One glutamate, in a loop of the target protein Natterin-3 from Elateriformia, is met by three side chains of the starting design, an 89-residue minibinder with three helices.

Target sequence, possibly a single domain of the protein: MFPDDLIWENWNSDESLEVPPNAVCGGIDADRSRIYIGRVFHENHLLPAKIIPKKKNAFVAYGGQEHKKSSAQILIENDQNRFEWIEKQGPSIPPNAVKGGTTELGEPLYIGRVWFKGSKTIGKIHPSHGCLYIAFDGLEYGFKKYEIFVRKE

Starting binder sequence: VSLREEYKIIQKEFIKVEKKYYKAQFKLHESAGGDDSAYYKVIKNPSAVEPSPSDSPEFNKAIREFIKMHKKYQKVKEIKEELRKRLKR

Predicted complex (target, then binder):
């Protein structure tokens, strides 16, 4: 098992207006709320999540639907210049892509984002599907062109 | 056939059906030809959608396939969840 040098802290909706100072912001919602990178278990998957403290929820896309979560893990990084977003199209995954979760049967899931309806929204990249999936307004939406979250080297 | 083996079988079927569902969803969006409003109406409430003669044949075909795959996907997901709950008893 390779060590994961990423730092994930617990986040709870009871503290929804506060995030750790080094929480990684990856987007902005249509109402200008900040969207932070998170992950959470859902139905035996570890899923990349969007955390919106102002909305007191984390959100994941699964099974055609958006799912609200009252707790998640939030990504922490003291040196956020270690990461960047790059444009991505097609099924291949860059070798420096940040792993944000796994499916029930072990396929790695990656972190992506896309402009959609006035929001720059974070979601899960499912490599065998060749798609980014986002949660938005109760539903799951898929995109083949998006940005992927990677580690600079 | 044990309950655990039935669950493994439905997990494999779920993966296959899930991929087909998402192919149908993507084809639906593609066939909407940039009309995001038409695409979103289908996605939001598939059970209430009927193909329209005023829409393209390609979009109407995509609507029918999406509705079919959405029903199959929901059914297989329901069966999988039921078996998972029985395994936890």
């Amino acid at each position: 098992m390779f060590p994961d040098d990423l730092i994930w802290e617990n986040w709870n909706s009871d503290e929804s207006l506060e995030v750790p100072p080094n929480a990684v912001c990856g987007g902005i919602d249509a109402d200008r709320s900040r969207i932070y990178i998170g992950r959470v278990f859902h139905e035996n998957h570890l899923l990349p999540a969007k955390i919106i403290p102002k909305k007191k929820n984390a959100f994941v896309a699964y099974g055609g639907q958006e799912h609200k979560k009252s707790s998640a893990q939030i990504l922490i990084e003291n040196d956020q210049n270690r990461f960047e977003w790059i444009e991505k199209q097609g099924p291949s995954i860059p070798p420096n892509a940040v792993k944000g979760g796994t499916t029930e049967l072990g396929e790695p899931l990656y972190i992506g984002r896309v402009w959609f309806k006035g929001s720059k929204t974070i979601g899960k990249i499912h490599p065998s599907h060749g798609c980014l999936y986002i949660a938005f307004d109760g539903l799951e939406y898929g995109f083949k062109k998006y940005e992927i979250f990677v580690r600079k080297e | 056939v044990s309950l655990r083996e039935e669950y493994k079988i439905i997990q494999k079927e779920f993966i296959k059906v899930e991929k087909k569902y998402y192919k149908a969803q993507f084809k639906l969006h593609e066939s909407a030809g940039g009309d995001d409003s038409a695409y979103y109406k289908v996605i939001k409430n598939p059970s209430a959608v009927e193909p329209s003669p005023s829409d393209s044949p390609e979009f109407n075909k995509a609507i029918r396939e999406f509705i079919k795959m959405h029903k199959k996907y929901q059914k297989v997901k329901e069966i999988k969840e039921e078996l998972r709950k029985r395994l936890k008893r």

That glutamate is the target's E104, and its partners are the binder's Y7, Q11 and K80. Elsewhere, binder helices 1 and 2 lie against the target's strand residues L139 to F143, and helix 3 reaches the target's E43 and G63. Every structure and outcome here comes from a model, and none has been checked by experiment. Each mutant is built on the working design, the best one so far, and compared with it. All swaps are in the binder.

## Two glutamines and an arginine

What happens with E18Q+Y22Q in helix 1 and E81R in helix 3? The mutant comes out behind in the prediction. In the starting binder, Y22 rests against the target's H129, Y133 and E140 and hydrogen-bonds to E140. E18 only grazes the target's H126 and H129, while E81 sits near the like charge of the target's E43.

Arginine might ease that repulsion, but glutamine cannot reproduce the broad face of a tyrosine ring. Losing the ring is a plausible cost, although the model cannot place this mutant reliably and the three swaps cannot be separated. The starting sequence remains the working design.

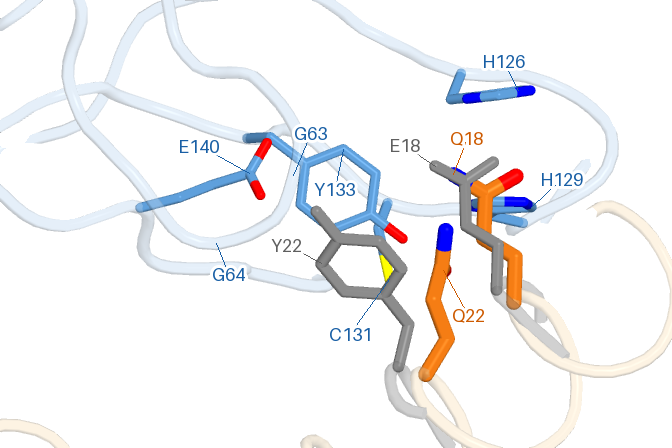
Y22Q and E18Q overlaid on the earlier pose near the target's H126, H129, Y133 and E140, with old side chains gray, new ones orange and target residues blue. Dashes in these pictures mark polar contacts in a single prediction; some don't hold up in repeat predictions, and the text doesn't count them.

## Asparagine, threonine and lysine

How does Q11N+Y21T+E81K fare? Predicted affinity is much lower. Q11, in helix 1, hydrogen-bonds to the target's E104, and asparagine carries the same amide on an arm one carbon shorter, which may leave it out of reach. Y21, in the same helix, merely brushes the target's G64. E81K again reverses the charge facing the target's E43, without rescuing the mutant. The new contacts are uncertain, and none of these swaps is kept.

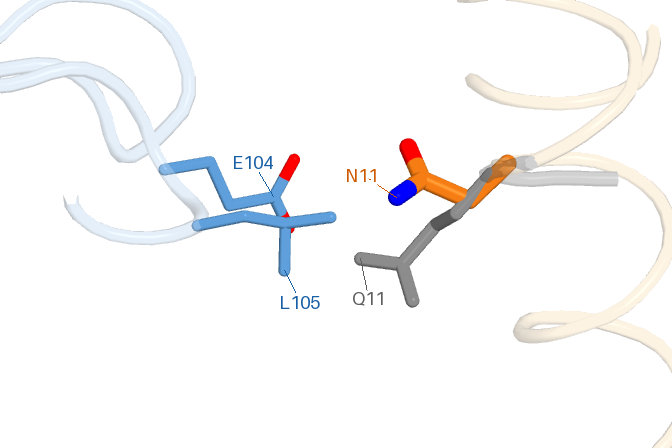
Q11N superimposed on the earlier pose, beside the target's E104 and L105.

## A hydroxyl and a methylene

Do two small trims, Y22F+I43V, make a difference? They do: the mutant falls behind in the prediction. Phenylalanine keeps the ring at position 22 but lacks the hydroxyl for bonding to the target's E140. Valine shortens the helix 2 side chain that leans on the target's L139. Either loss could matter, and with no dependable model of the bound mutant, neither can be singled out. Both swaps are dropped.

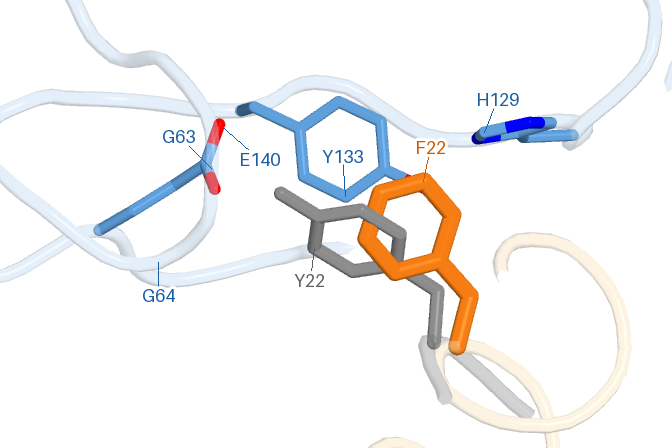
Y22F overlaid on the earlier pose, with the target's H129, Y133 and E140.

## Two phenylalanines and a glutamate

What comes of F14V+F26G+E81L? Predicted affinity is about level. In helix 1, F14 only skims the target's Y62, whereas F26 lies against the target's F143 and K144. None of the three replacements makes a lasting contact with the target.

Perhaps those rings add little in the starting design, or perhaps removing the charge near the target's E43 offsets their loss. The contacts cannot tell us which, and the working design stays as it is.

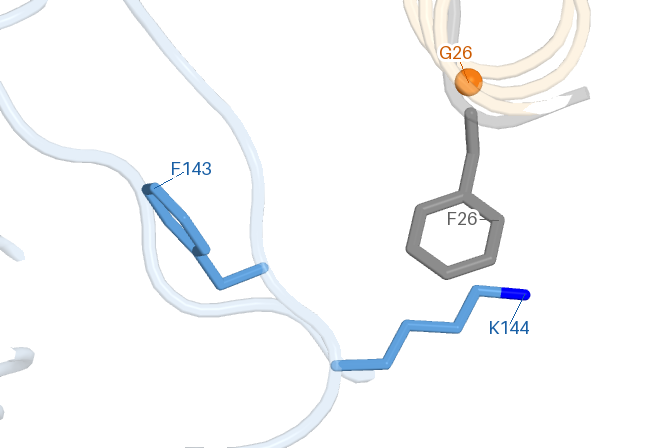
F26G next to the target's F143 and K144.

## Trading glutamine and tyrosine

Where does Q11Y+Y73Q leave the binder? It ends up behind in the prediction. Position 11 exchanges the flexible amide that bonds to the target's E104 for a bulky ring. In helix 3, position 73 gives up the ring that covers the target's G63. Glycine has no side chain, so it leaves flat backbone exposed, a good resting place for an aromatic face. Either swap might spoil the fit, but the mutant's placement is too uncertain to say. Neither is retained.

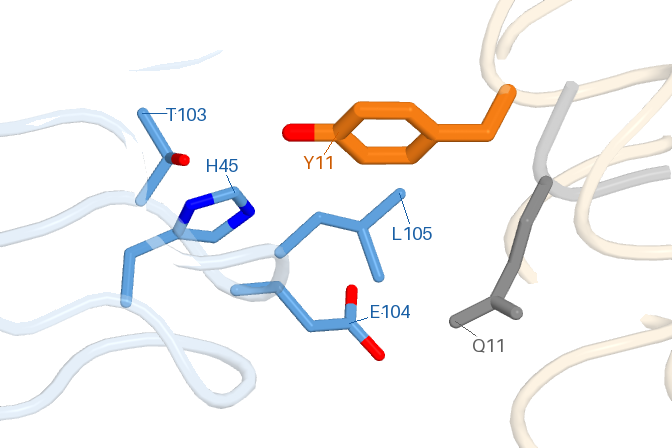
Q11Y near the target's H45, T103, E104 and L105.

## One turn of helix 3

What is the effect of Q74M+K77L? The mutant comes out far ahead in the prediction. K77 has no stable partner on the target, whereas L77 settles against the target's Y62 and G63. M74, like the glutamine it replaces, only grazes G63. Farther away, the binder's Y7 now packs against the target's E104, and its Q25 hydrogen-bonds to the backbone of the target's E140 and G142.

A nonpolar leucine suits a surface made of an aromatic ring and bare backbone, and may help seat the whole binder. It is the likelier contributor, though it is not tested alone. Both swaps enter the working design.

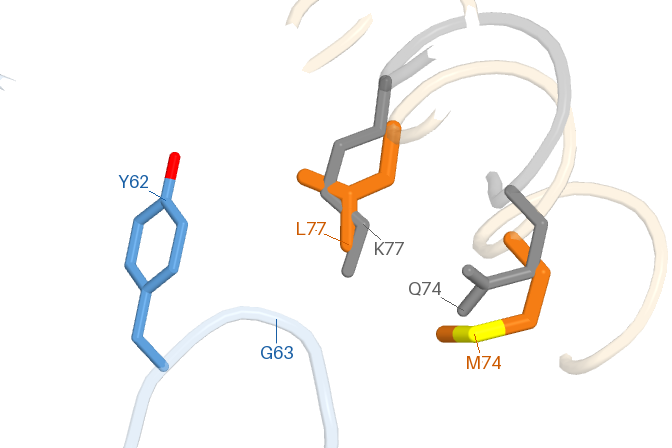
K77L and Q74M beside the target's Y62 and G63.

## Three new rings

How does the prediction respond to Q25W+F26H+E81Y? It puts the mutant far behind. Tryptophan cannot copy the amide with which Q25, in helix 1, bonds to the backbone of the target's E140 and G142. Histidine brings a smaller, more polar ring to the place where F26 now touches the target's C131, Y133, G142, F143 and K144. E81, despite its charge, hydrogen-bonds to the target's Y62 in the working design.

Several contacts are thus at risk together, and no reliable pose emerges to show which matters. The swaps are discarded.

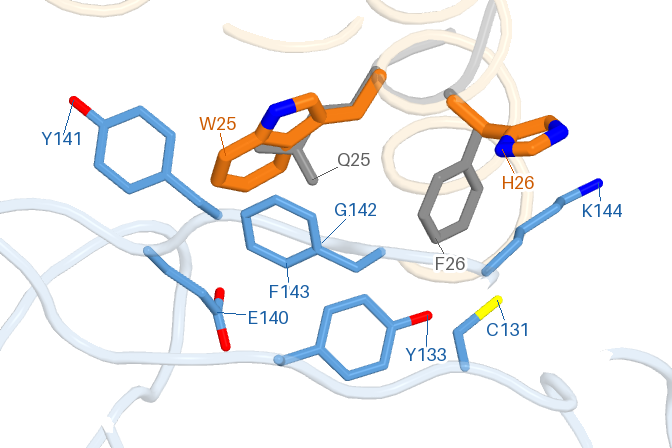
F26H and Q25W overlaid on the earlier pose, with the target's C131, Y133 and E140 to K144.

## Lysine, glutamine and glutamate

What about Q25K+F26Q+K85E? Here predicted affinity is far lower. K25 keeps the hydrogen bond to the backbone of the target's E140 but loses the one to G142. Q26 touches and hydrogen-bonds to the target's K144, yet abandons the rest of the patch that phenylalanine covers. Position 85, in helix 3, makes no lasting contact in either form.

The binder's I15 gains a contact with the target's L105, but its K19, H29 and D36 lose theirs with the target's H129, F143 and F116, respectively. One new hydrogen bond apparently cannot repay so much lost packing. The working design is unchanged.

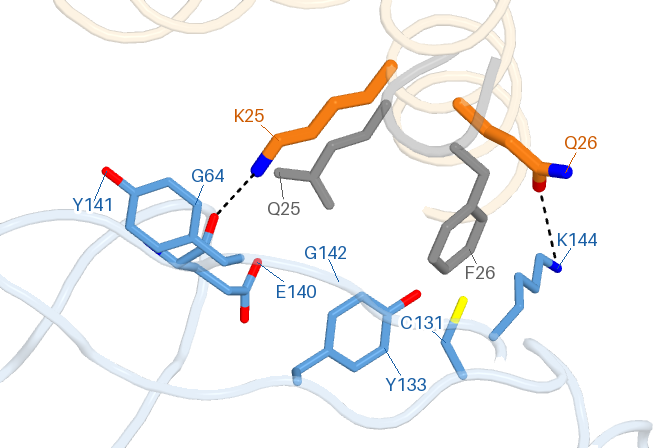
F26Q and Q25K near the target's C131, Y133, E140, G142 and K144.

## Aspartate, asparagine and proline

What does Y40D+L77N+R84P do? The mutant trails by a wide margin in the prediction. Y40, in helix 2, nestles among the target's F116, K117, F136, D137 and Y141 and hydrogen-bonds to D137. Aspartate removes the ring and brings a negative charge toward that acid.

In helix 3, asparagine replaces the nonpolar leucine on the target's Y62 and G63. Proline removes the salt bridge from R84 to the target's E43 and tends to disrupt helices. Any of these could be responsible, and the model finds no convincing placement. None is carried forward.

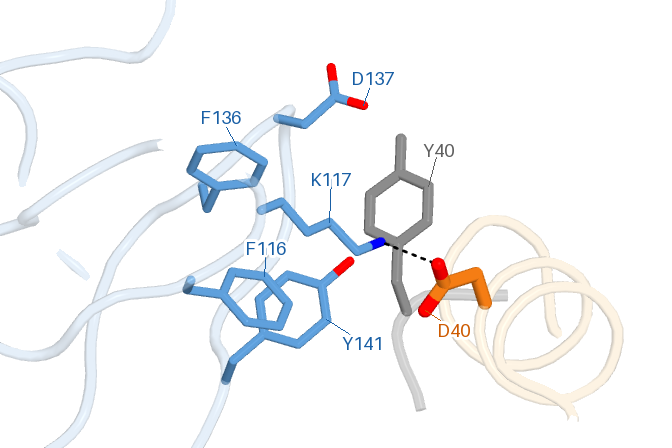
Y40D among the target's F116, K117, F136, D137 and Y141.

## Moving an arginine

How does Q11R+Y22F+R84L compare? Predicted affinity is higher. R11 replaces glutamine's hydrogen bond with a salt bridge to the target's E104, and its long arm also lies against L105. F22 stays on the target's Y133 and E140 but loses the hydrogen bond and the contact with H129. L84 still touches the target's E43, without a salt bridge. The binder's L77 also slips off the target's Y62, and its E81 no longer packs against E43.

Since the other changes mostly shed contacts, the charge pair at position 11 is the most plausible source of the gain. Y22F has now appeared in both a loss and a gain, so its own effect is unresolved, but the hydroxyl seems dispensable here. All three swaps join the working design.

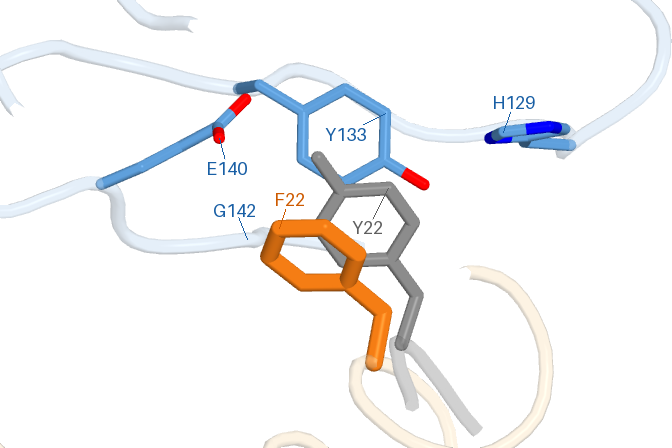
Y22F with the target's H129, Y133, E140 and G142.

## Two positive charges

What follows from R11A+K44L? The mutant lands far behind in the prediction. A11 still touches the target's L105 but cannot pair with E104. In helix 2, K44 forms a salt bridge with the target's D137 and hydrogen-bonds to its backbone; L44 keeps only the packing against the target's L139.

Other contacts shift as well. The binder's I15 and K19 gain hydrogen bonds, but its Q25 loses the bond to the target's E140, and its E18 ends up near that acid. Removing two salt bridges is a likely cause of the drop, though their shares are unknown. Both swaps are set aside.

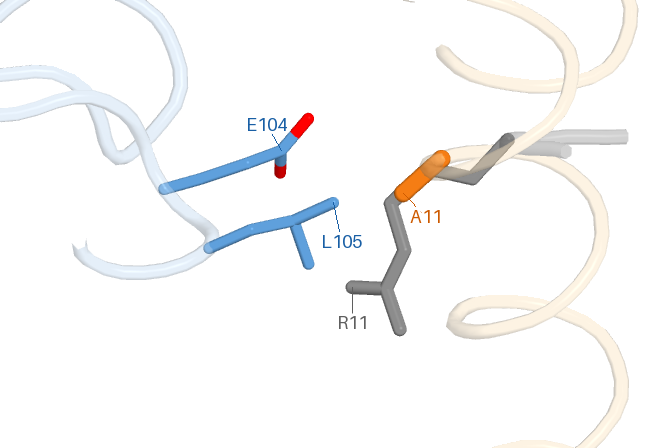
R11A beside the target's E104 and L105.

## Three aromatics on helix 1

How does the binder do with Y21S+F22V+F26D? Its predicted affinity falls sharply. Y21 only brushes the target's G64, but F22 covers the target's Y133 and E140, and F26 covers C131, G142, F143 and K144. Valine offers much less surface than phenylalanine. Aspartate could pair with K144, but would put a charge against an otherwise largely nonpolar patch. These are only inferences, as the bound arrangement is uncertain. The working design keeps its three rings.

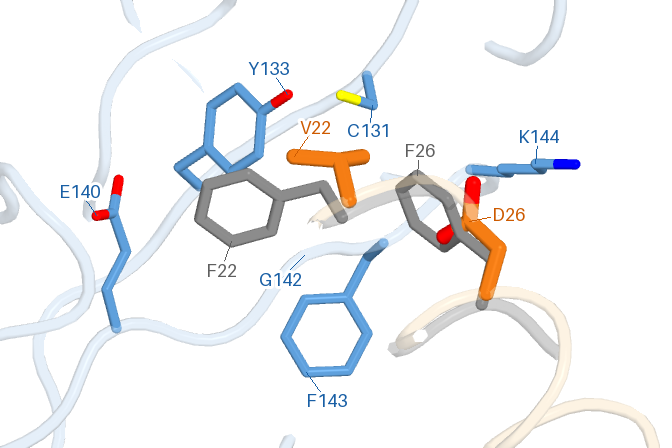
F26D and F22V superimposed on the earlier pose, near the target's C131, Y133, E140, F143 and K144.

## Isoleucine at position 26

What does F26I do by itself? It comes out ahead in the prediction. I26 touches the same target residues as phenylalanine: C131, G142, F143 and K144. In addition, the binder's K19 gains a hydrogen bond to the backbone of the target's S128, and its Q25 now rests against the target's Y141.

The unchanged partners at position 26 do not explain the gain, but a more compact nonpolar side chain may let helix 1 settle closer. A ring is evidently not required, which also fits the level result of the mutant containing F26G. F26I becomes part of the working design.

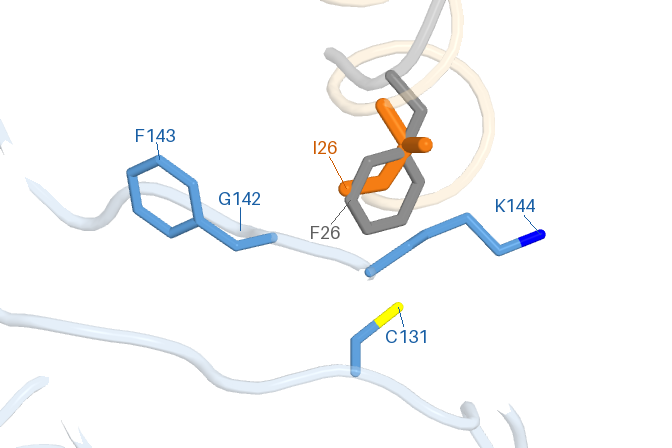
F26I against the target's C131, G142, F143 and K144.

## Leucine at position 44

And what of K44L alone? Predicted affinity is much lower. Leucine preserves the contact with the target's L139 but loses both the salt bridge and the backbone hydrogen bond to D137. Along helix 2, the binder's D36 and Y39 also let go of the target's F116, and its S37 loses a hydrogen bond to the target's K117.

The lysine therefore seems to anchor this helix. Because this swap alone causes a large drop, the earlier R11A+K44L result says little about R11 itself. K44 stays.

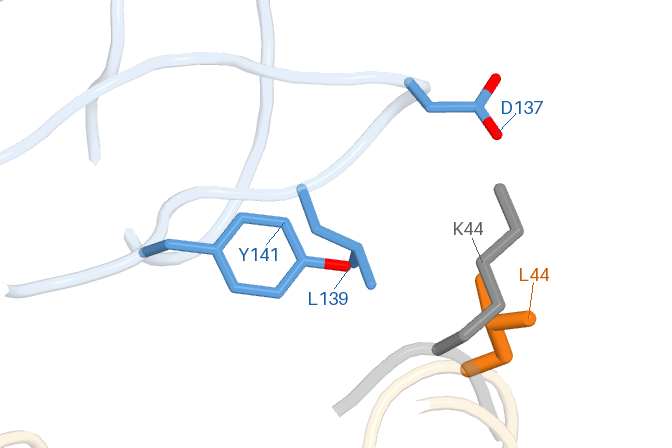
K44L near the target's D137, L139 and Y141.

## Tryptophan and histidine

What is the result of Y40W+K88H? The prediction leaves this mutant far behind. Y40 fits among the target's F116, K117, F136 and Y141 while hydrogen-bonding to D137. Tryptophan is still aromatic, but it is larger and holds its hydrogen-bond donor in a different place. K88, at the end of helix 3, only grazes the target's N44, so position 40 is the likelier cause. The swaps come together, however, and the mutant cannot be placed with confidence. Neither is adopted.

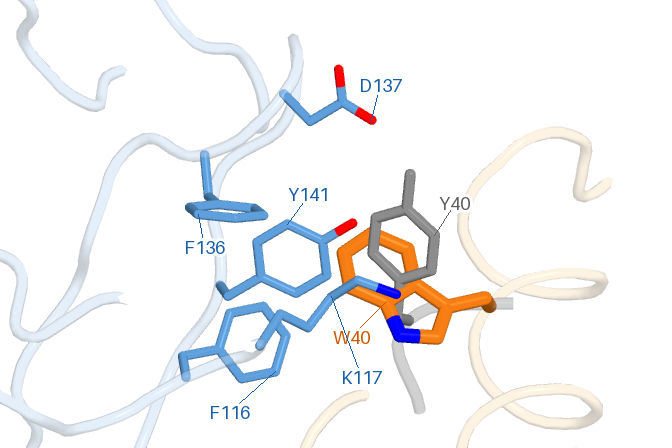
Y40W amid the target's F116, K117, F136, D137 and Y141.

## What this target wants

The best design overall carries Q11R+Y22F+F26I+Q74M+K77L+R84L. Its predicted affinity is far higher than that of the start, and its interface is modelled with confidence.

Final binder sequence: VSLREEYKIIRKEFIKVEKKYFKAQIKLHESAGGDDSAYYKVIKNPSAVEPSPSDSPEFNKAIREFIKMHKKYMKVLEIKEELLKRLKR

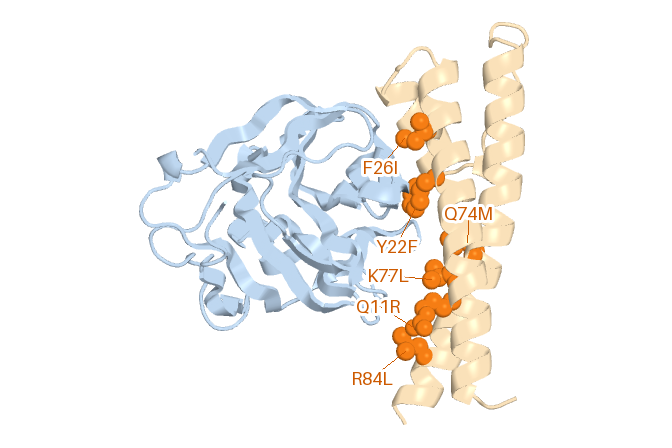
The whole final complex, with the target pale blue, the binder pale orange and side chains that differ from the start shown as orange spheres.

The predictions favor long, positive side chains facing two of the target's acids. The clearest case is the binder's K44 at the target's D137, where leucine alone is very costly. At the target's E104, the binder's R11 and K80 both form salt bridges, supported by its Y7, though the evidence for R11 comes only from combined swaps.

They also favor well-fitted nonpolar surfaces. Isoleucine outperforms phenylalanine at binder position 26, against the target's C131 and G142 to K144. The best design keeps a ring at 22 over the target's Y133 and E140, sets Y73 and L77 on the target's G63, and covers the target's L139 and Y141 with I43. Its Y39 and Y40 meet the target's aromatic cluster around F116 and Y141, while Y40 bonds to D137 and Q25 to the backbone of E140 and G142.

Above all, the predictions argue against removing the charge at binder position 44. More tentatively, since these swaps come in groups, they disfavor replacing Y40 or Q25, shortening position 11, losing the ring at 22, and putting polar side chains at 26 or 77.